# Mutational analysis of a minibinder against a copper-binding protein

The target is a four-helix bundle copper-binding protein from Paenibacillus.

Target sequence: MSTPQQYHSYIEACVEAMNACNISYISNLKEYDLEKLCDCIRINRDCAEICSFTAQALSQGSIFAAEIAEVCAKACEACIDECQKHPQTHCQECVEACRRCAQMCRELMEMKVPV

Starting binder sequence: SLFTPAEADQILSELIDAFTAAAEEVYAEYGPAAEADPDGPDGPASRLYKEKILDVGAAYLDPFFRLAALFDQEEVFRKNYRRFARAYQSFLDV

The predicted pose of the binder on its target:
Amino acid sequence: MSTPQQYHSYIEACVEAMNACNISYISNLKEYDLEKLCDCIRINRDCAEICSFTAQALSQGSIFAAEIAEVCAKACEACIDECQKHPQTHCQECVEACRRCAQMCRELMEMKVPV
Amino acid sequence: SLFTPAEADQILSELIDAFTAAAEEVYAEYGPAAEADPDGPDGPASRLYKEKILDVGAAYLDPFFRLAALFDQEEVFRKNYRRFARAYQSFLDV
Repeated sequence: MSTPQQYHSYIEACVEAMNACNISYISNLKEYDLEKLCDCIRINRDCAEICSFTAQALSQGSIFAAEIAEVCAKACEACIDECQKHPQTHCQECVEACRRCAQMCRELMEMKVPV
Repeated sequence: SLFTPAEADQILSELIDAFTAAAEEVYAEYGPAAEADPDGPDGPASRLYKEKILDVGAAYLDPFFRLAALFDQEEVFRKNYRRFARAYQSFLDV
């Protein structure tokens, strides 16, 4: 917890994106037009797992925080690119959470964590 | 990977077969009432049937996506996903 206030808002953004991606994943499994949602479902799952990992790494004070944040930002941006194509409310809510998370992760990438 | 393409294909195919069997049970129990619903496809029997199919679909799609990610075999995944999606749609279009 050596830098808890430094990472607090970044951790919150990752958790919120993880939650929104997981909700979108489960909601998409019950959509009527399943064939069009394949790529959205796949990226929802990948992004949620990466955001979860990132939140854990930041909480633990990982010396790899910048590299992990870069992967997380890329995952959120890929999730935005795919999910914004779909009109469902849960897809659009996931896009909004991923935008905030990607922005926060890119800010974190500019920070250097001393070892 | 731990699985060959043939093994991945067999496992995903078995999951589709399990979904189909479960969906056939839903159809046997709820399908006739849905087809006979005097209010048509938006009537209460039709909506209940579709709700049951969506629930069964989600129950088998979740492990399908989890195993497909583990196998990491794109052509096997795409082939079996199309089969799953077509079976799923056919039950919803009753």

All structures and binding outcomes here are computed predictions, untested by experiment.

## 1. Phe77Met

Phe77, in binder helix 3, rests against target Cys38 and Arg42. Relative to the starting baseline, Phe77Met makes the predicted interaction weaker and is not kept. Methionine reaches the same residues, and binder Phe65 gains contact with Cys38, but a flexible chain may fill this site less well than a rigid ring.

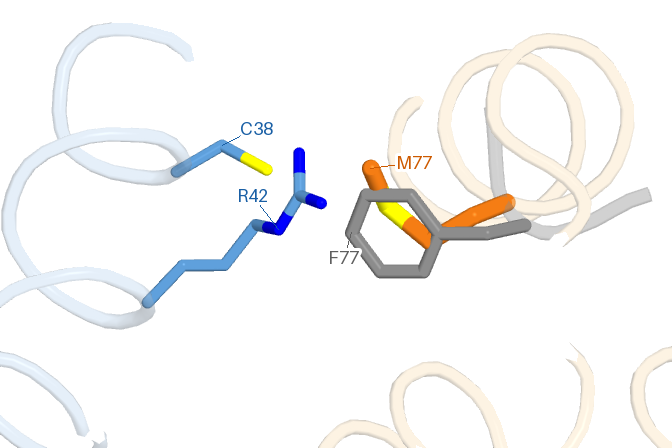
Phe77Met, with the old side chain in gray, the new one in orange, and target Cys38 and Arg42 in blue. Throughout, dashed lines are the polar contacts of just the one model drawn; some don't hold up in repeat predictions, and the text doesn't count them.

## 2. Ala69Phe

Ala69, in binder helix 2, only grazes target Arg45. Ala69Phe is predicted to impair binding, so alanine stays. The ring merely brushes target Asp46, suggesting that it finds no nonpolar partner on this charged patch.

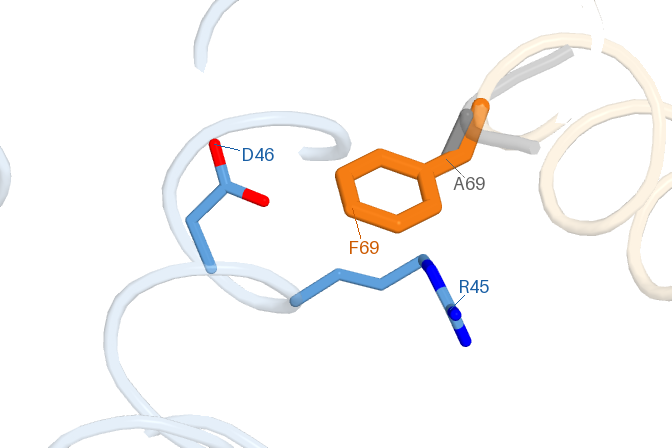
Ala69Phe beside target Arg45 and Asp46.

## 3. Asp62Tyr

Asp62, in binder helix 2, lies against target Tyr25 and hydrogen-bonds to it. The modelled effect of Asp62Tyr is to weaken binding greatly, and the mutation is dropped. The design cannot be placed reliably on the target, so a lost hydrogen bond and crowding by the ring are only possible explanations.

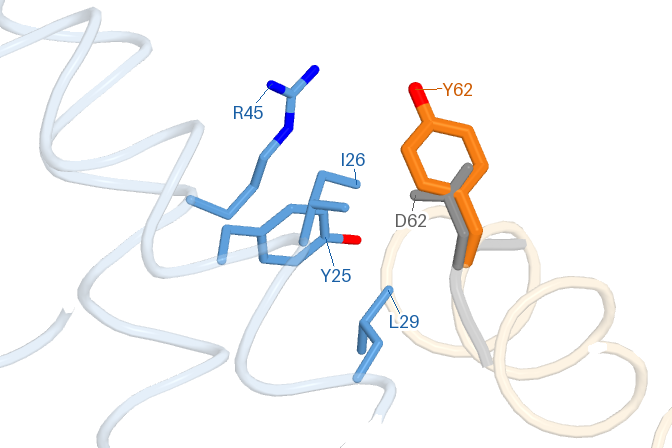
Asp62Tyr with target Tyr25, Ile26, Leu29 and Arg45.

## 4. Leu61Phe

Leu61, in binder helix 2, makes hydrophobic contact with target Leu29 and Leu34. Compared with the baseline, Leu61Phe gives a weaker computed interaction and is set aside. Phenylalanine meets both leucines too, so the cause may be a poorer fit of the larger, flatter side chain.

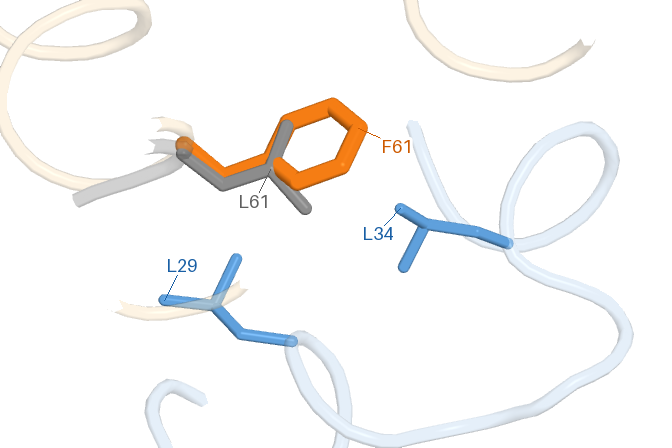
Leu61Phe beside target Leu29 and Leu34.

## 5. Tyr81Lys

Tyr81, in binder helix 3, sits against target Leu34 and Cys38 and hydrogen-bonds to the Leu34 backbone. Tyr81Lys is expected to impair binding severely, and the baseline stands. No dependable binding geometry emerges, although placing a charge against this nonpolar patch is plausibly costly.

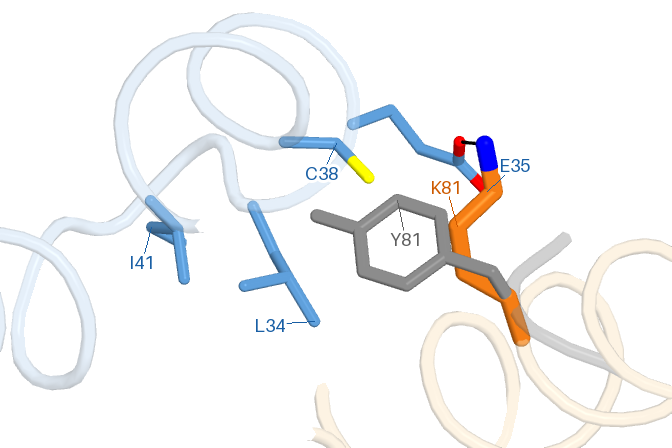
Tyr81Lys with target Leu34, Glu35, Cys38 and Ile41.

## 6. Asp55Trp

Asp55, in binder helix 2, forms a salt bridge with target Lys30. Asp55Trp leaves predicted binding about as it is and is not adopted.

Tryptophan lies against target Ile26 instead, and the interface rearranges. Binder Asp62 trades its hydrogen bond to target Tyr25 for a salt bridge with Arg45, while binder Leu61 leaves target Leu34 and meets Tyr25. Binder Phe65 gains target Arg45, and binder Ala58 loses target Lys30. These gains and losses may cancel.

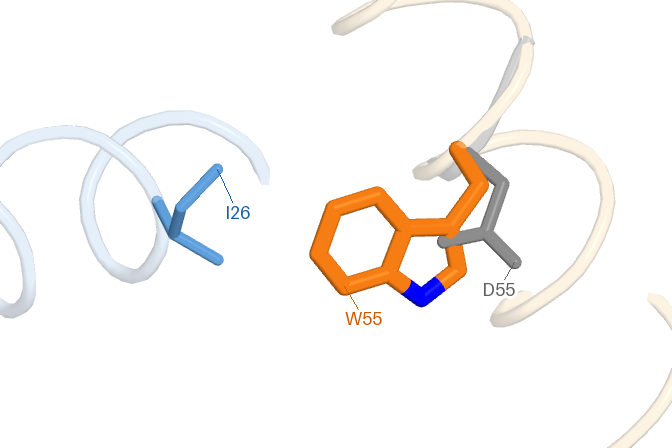
Asp55Trp near target Ile26, with the old binder superimposed on the new pose.

## 7. Tyr88Glu

Tyr88, in binder helix 3, hydrogen-bonds to the backbone of target Glu31 and contacts Leu34. Relative to the baseline, Tyr88Glu makes the modelled interaction neither clearly stronger nor weaker, and it is not kept. Glutamate only skims both residues, which suggests that the tyrosine's contacts bring little net benefit.

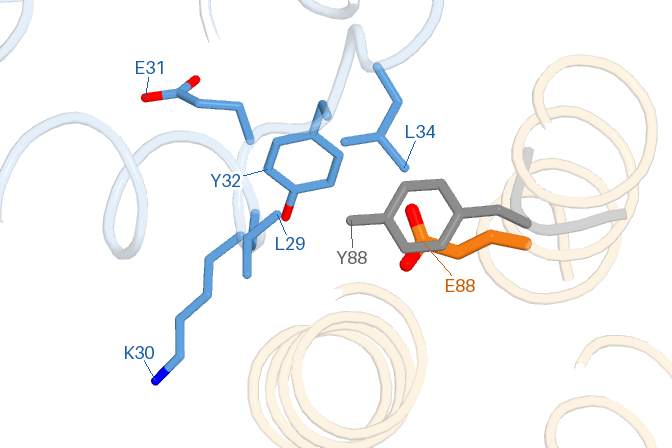
Tyr88Glu with target Leu29, Lys30, Glu31, Tyr32 and Leu34.

## 8. Arg78Trp

Arg78, in binder helix 3, lies near another positive charge, target Arg42. Arg78Trp is predicted to impair binding sharply, so arginine remains. Tryptophan removes the like-charge pairing and touches target Cys38, changes that do not explain the loss. A long polar side chain may simply suit this site, near target Asp39, better than a bulky ring.

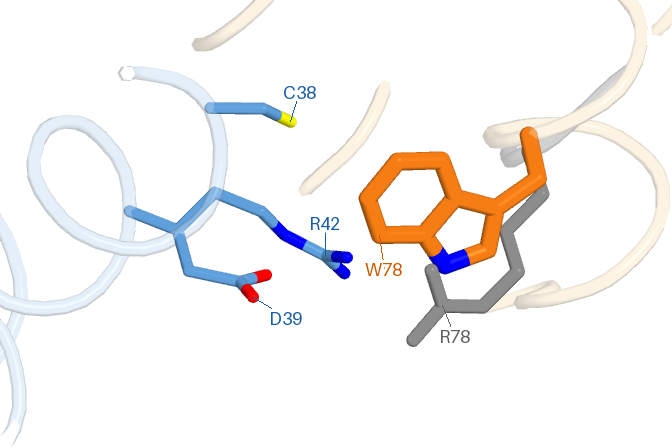
Arg78Trp beside target Cys38, Asp39 and Arg42.

## 9. Gln89Asn

Gln89, in binder helix 3, makes glancing contact with target Tyr32. The computed effect of Gln89Asn is to leave binding much the same, and the baseline holds. Asparagine touches target Tyr32 and Glu35 only lightly, consistent with a conservative change at the interface rim.

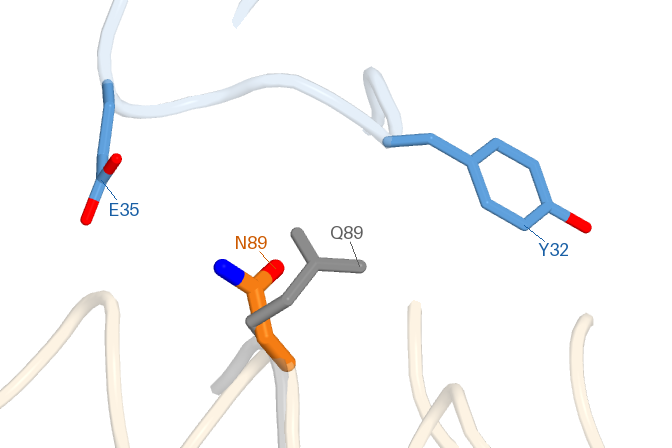
Gln89Asn near target Tyr32 and Glu35.

## 10. Tyr88His

Binder Tyr88 still contacts target Leu34 and bonds to the Glu31 backbone. Against the baseline, Tyr88His makes the predicted interaction stronger, and this design becomes the new baseline. Histidine keeps the Leu34 contact without the hydrogen bond, while binder Arg86 gains a salt bridge with target Glu35. The smaller ring may let helix 3 settle more favorably.

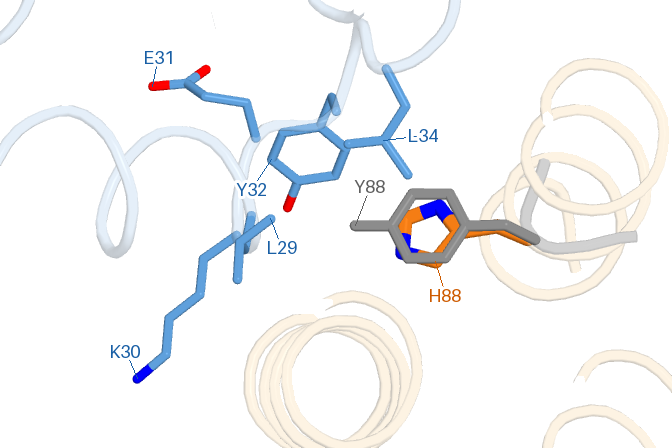
Tyr88His with target Leu29, Lys30, Glu31, Tyr32 and Leu34.

## 11. Glu74Phe

Glu74, in binder helix 3, forms a salt bridge with target Arg42. Glu74Phe is expected to impair binding and is discarded. The ring lies against Arg42 but cannot offset its charge, which likely accounts for some of the loss. The bridge from binder Arg86 to target Glu35 also disappears. Binder Asp62 gains contact with target Leu29, and binder Arg78 is no longer near target Arg42, but these changes apparently fail to compensate.

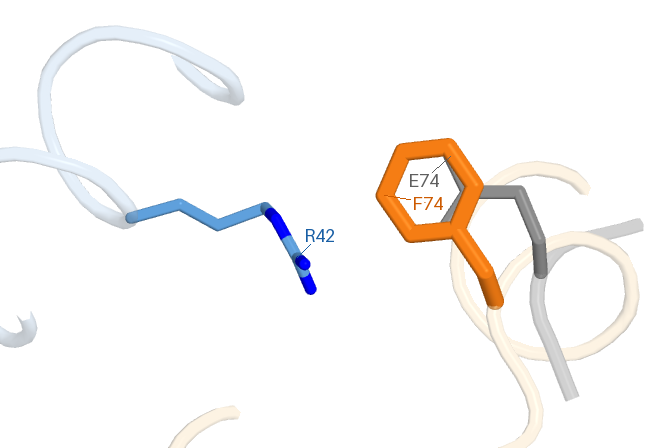
Glu74Phe beside target Arg42.

## 12. Ala85Pro

Ala85, in binder helix 3, sits against target Glu35. What Ala85Pro does to modelled binding is weaken it greatly, so alanine is retained. Proline contacts target Leu34 as well as Glu35, but binder Arg86 loses its salt bridge. Lacking the backbone amide hydrogen needed within a helix, proline probably distorts this segment.

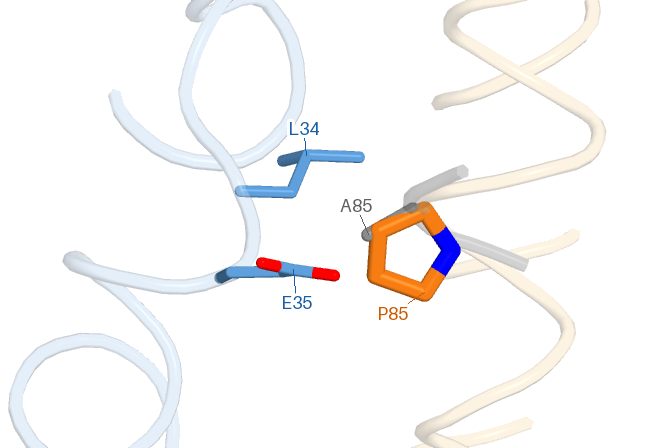
Ala85Pro beside target Leu34 and Glu35.

## 13. Phe77Glu

Binder Phe77 covers target Cys38 and Arg42. Relative to the baseline, Phe77Glu makes the computed interaction far weaker and is rejected.

Glutamate forms salt bridges with target Arg42 and Arg45, and binder Phe65, Ala69 and Glu74 each add contact with one of these arginines. However, position 77 no longer reaches target Cys38, and binder Arg86 loses its bridge. The new surface charge pairs apparently cannot replace the ring's packing, a reading that also fits the milder loss with methionine.

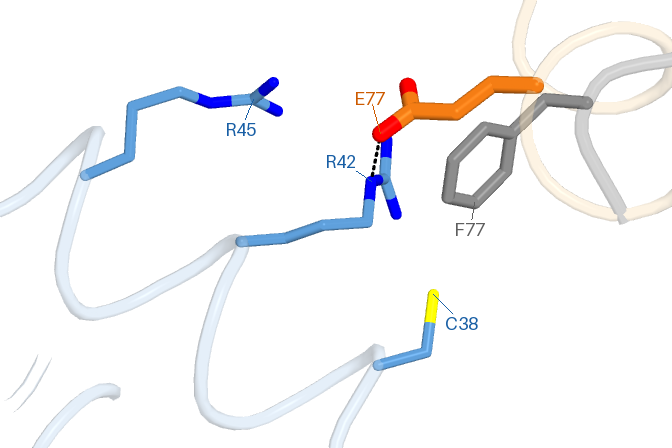
Phe77Glu with target Cys38, Arg42 and Arg45.

## 14. His88Arg

Binder His88 leans on target Leu34. His88Arg is predicted to improve binding and is carried forward. Arginine keeps that contact and hydrogen-bonds to the backbone of target Leu29, Glu31 and Tyr32, while binder Ala85 also reaches Leu34. A target helix gives way to a loop here, likely exposing carbonyl oxygens that suit arginine's long reach and multiple hydrogen-bond donors.

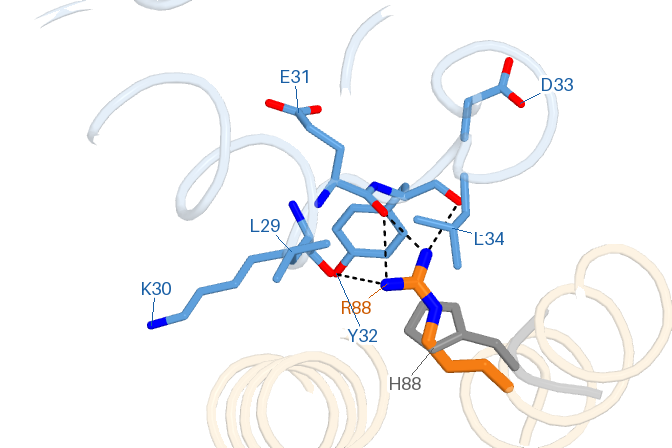
His88Arg with target residues Leu29 through Leu34.

## 15. Asp72Gly

Asp72, in a binder loop, has no persistent contact with the target. Asp72Gly leaves computed binding essentially as it is and is not retained. Glycine has no stable target partner either, and any added loop flexibility seems to matter little.

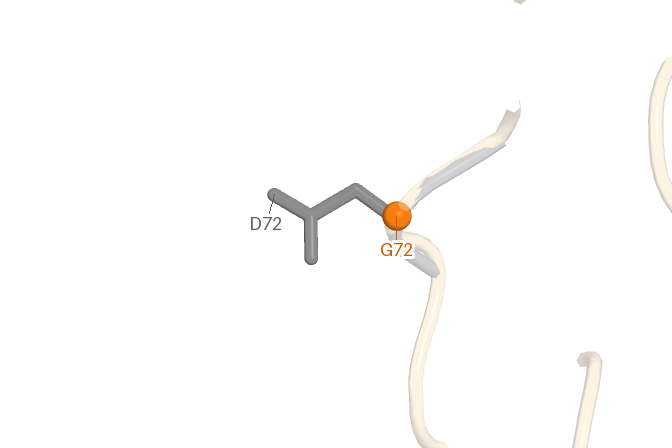
Asp72Gly, with no target residue close enough to show.

## 16. Pro5Ser

Pro5, in binder helix 1, does not consistently touch the target. Compared with the baseline, Pro5Ser makes the predicted interaction neither appreciably stronger nor weaker, so proline stays. Serine also lies outside the interface, which probably explains the result.

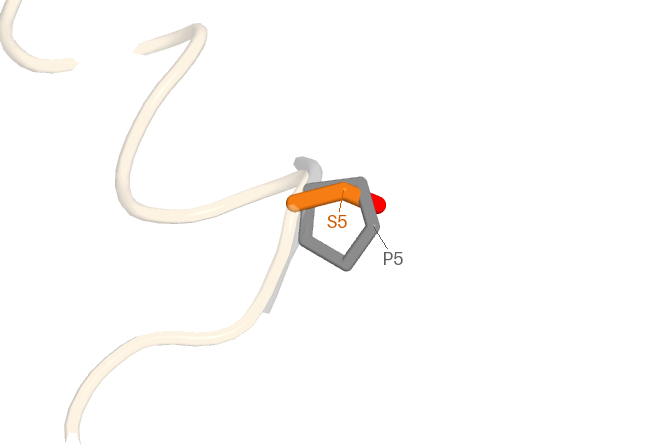
Pro5Ser, with no target residue near enough to appear.

## 17. Tyr81Leu

Binder Tyr81 contacts target Leu34 and Cys38, with a hydrogen bond to the Leu34 backbone. Tyr81Leu is expected to improve binding and joins Arg88 in the baseline.

Leucine gives up the hydrogen bond but keeps both nonpolar contacts. Binder Arg66 and Arg82 settle against target Arg45 and Glu35, respectively, while binder Ala85 loses its packing and Arg86 its salt bridge. Together with the lysine result, this suggests that hydrophobic fit matters more here than a polar tip.

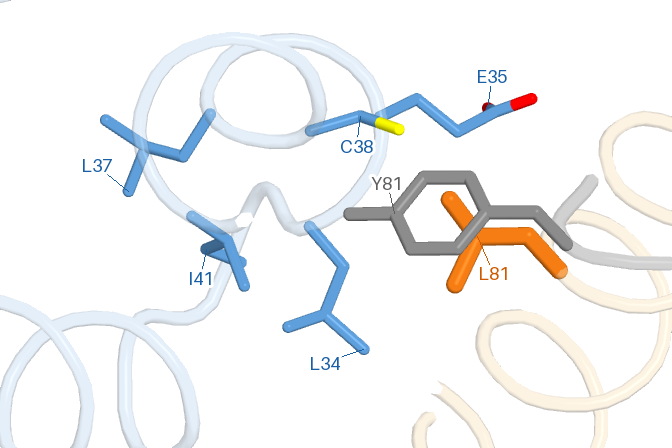
Tyr81Leu with target Leu34, Glu35, Leu37, Cys38 and Ile41.

## 18. Arg88His

Binder Arg88 bonds to the backbone of target Leu29, Glu31 and Tyr32 and rests on Leu34. The modelled effect of Arg88His, now alongside binder Leu81, is to weaken binding greatly, so arginine stays. Histidine keeps only the Leu34 contact. Binder Leu81 also loses target Leu34, although binder Ala85 regains target Glu35. Arginine's hydrogen bonds may therefore both anchor the loop and support the neighboring packing.

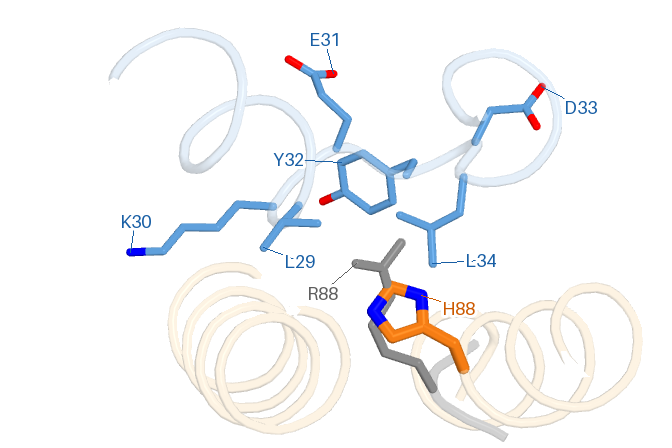
Arg88His with target residues Leu29 through Leu34.

## Final design and interface preferences

The best design is design 17, which carries Tyr81Leu/Tyr88Arg relative to the start. Its interface is modelled with confidence, and its predicted binding is far better than that of the starting binder.

Final binder sequence: SLFTPAEADQILSELIDAFTAAAEEVYAEYGPAAEADPDGPDGPASRLYKEKILDVGAAYLDPFFRLAALFDQEEVFRKNLRRFARARQSFLDV

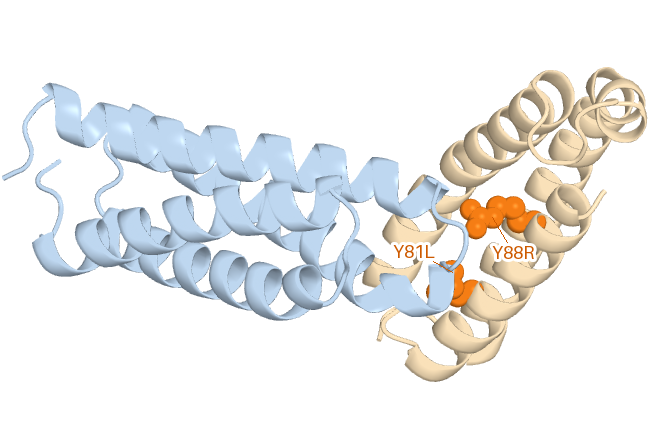
The final complex, with the target in pale blue, the binder in pale orange, and the Tyr81Leu/Tyr88Arg side chains as orange spheres.

The predictions favor a binder whose helices 2 and 3 cover target Leu29, Leu34, Cys38 and Ile41 with well-fitted nonpolar side chains. Among the variants tried, this means leucine at binder positions 61 and 81 and phenylalanine at 77. Binder Phe65 shares this patch but is untested.

Around that core, they favor specific polar partners: Arg88 for the target backbone at Leu29, Glu31 and Tyr32, Asp62 for target Tyr25, and Glu74 for target Arg42. They also favor keeping binder Arg78, which pairs with target Asp39 in the final model. Binder positions 5, 55, 72 and 89 each tolerate the one substitution tried.

The predictions disfavor charge at binder positions 77 and 81, proline within helix 3 at 85, and the aromatic replacements tried at 61, 62, 69, 74 and 78.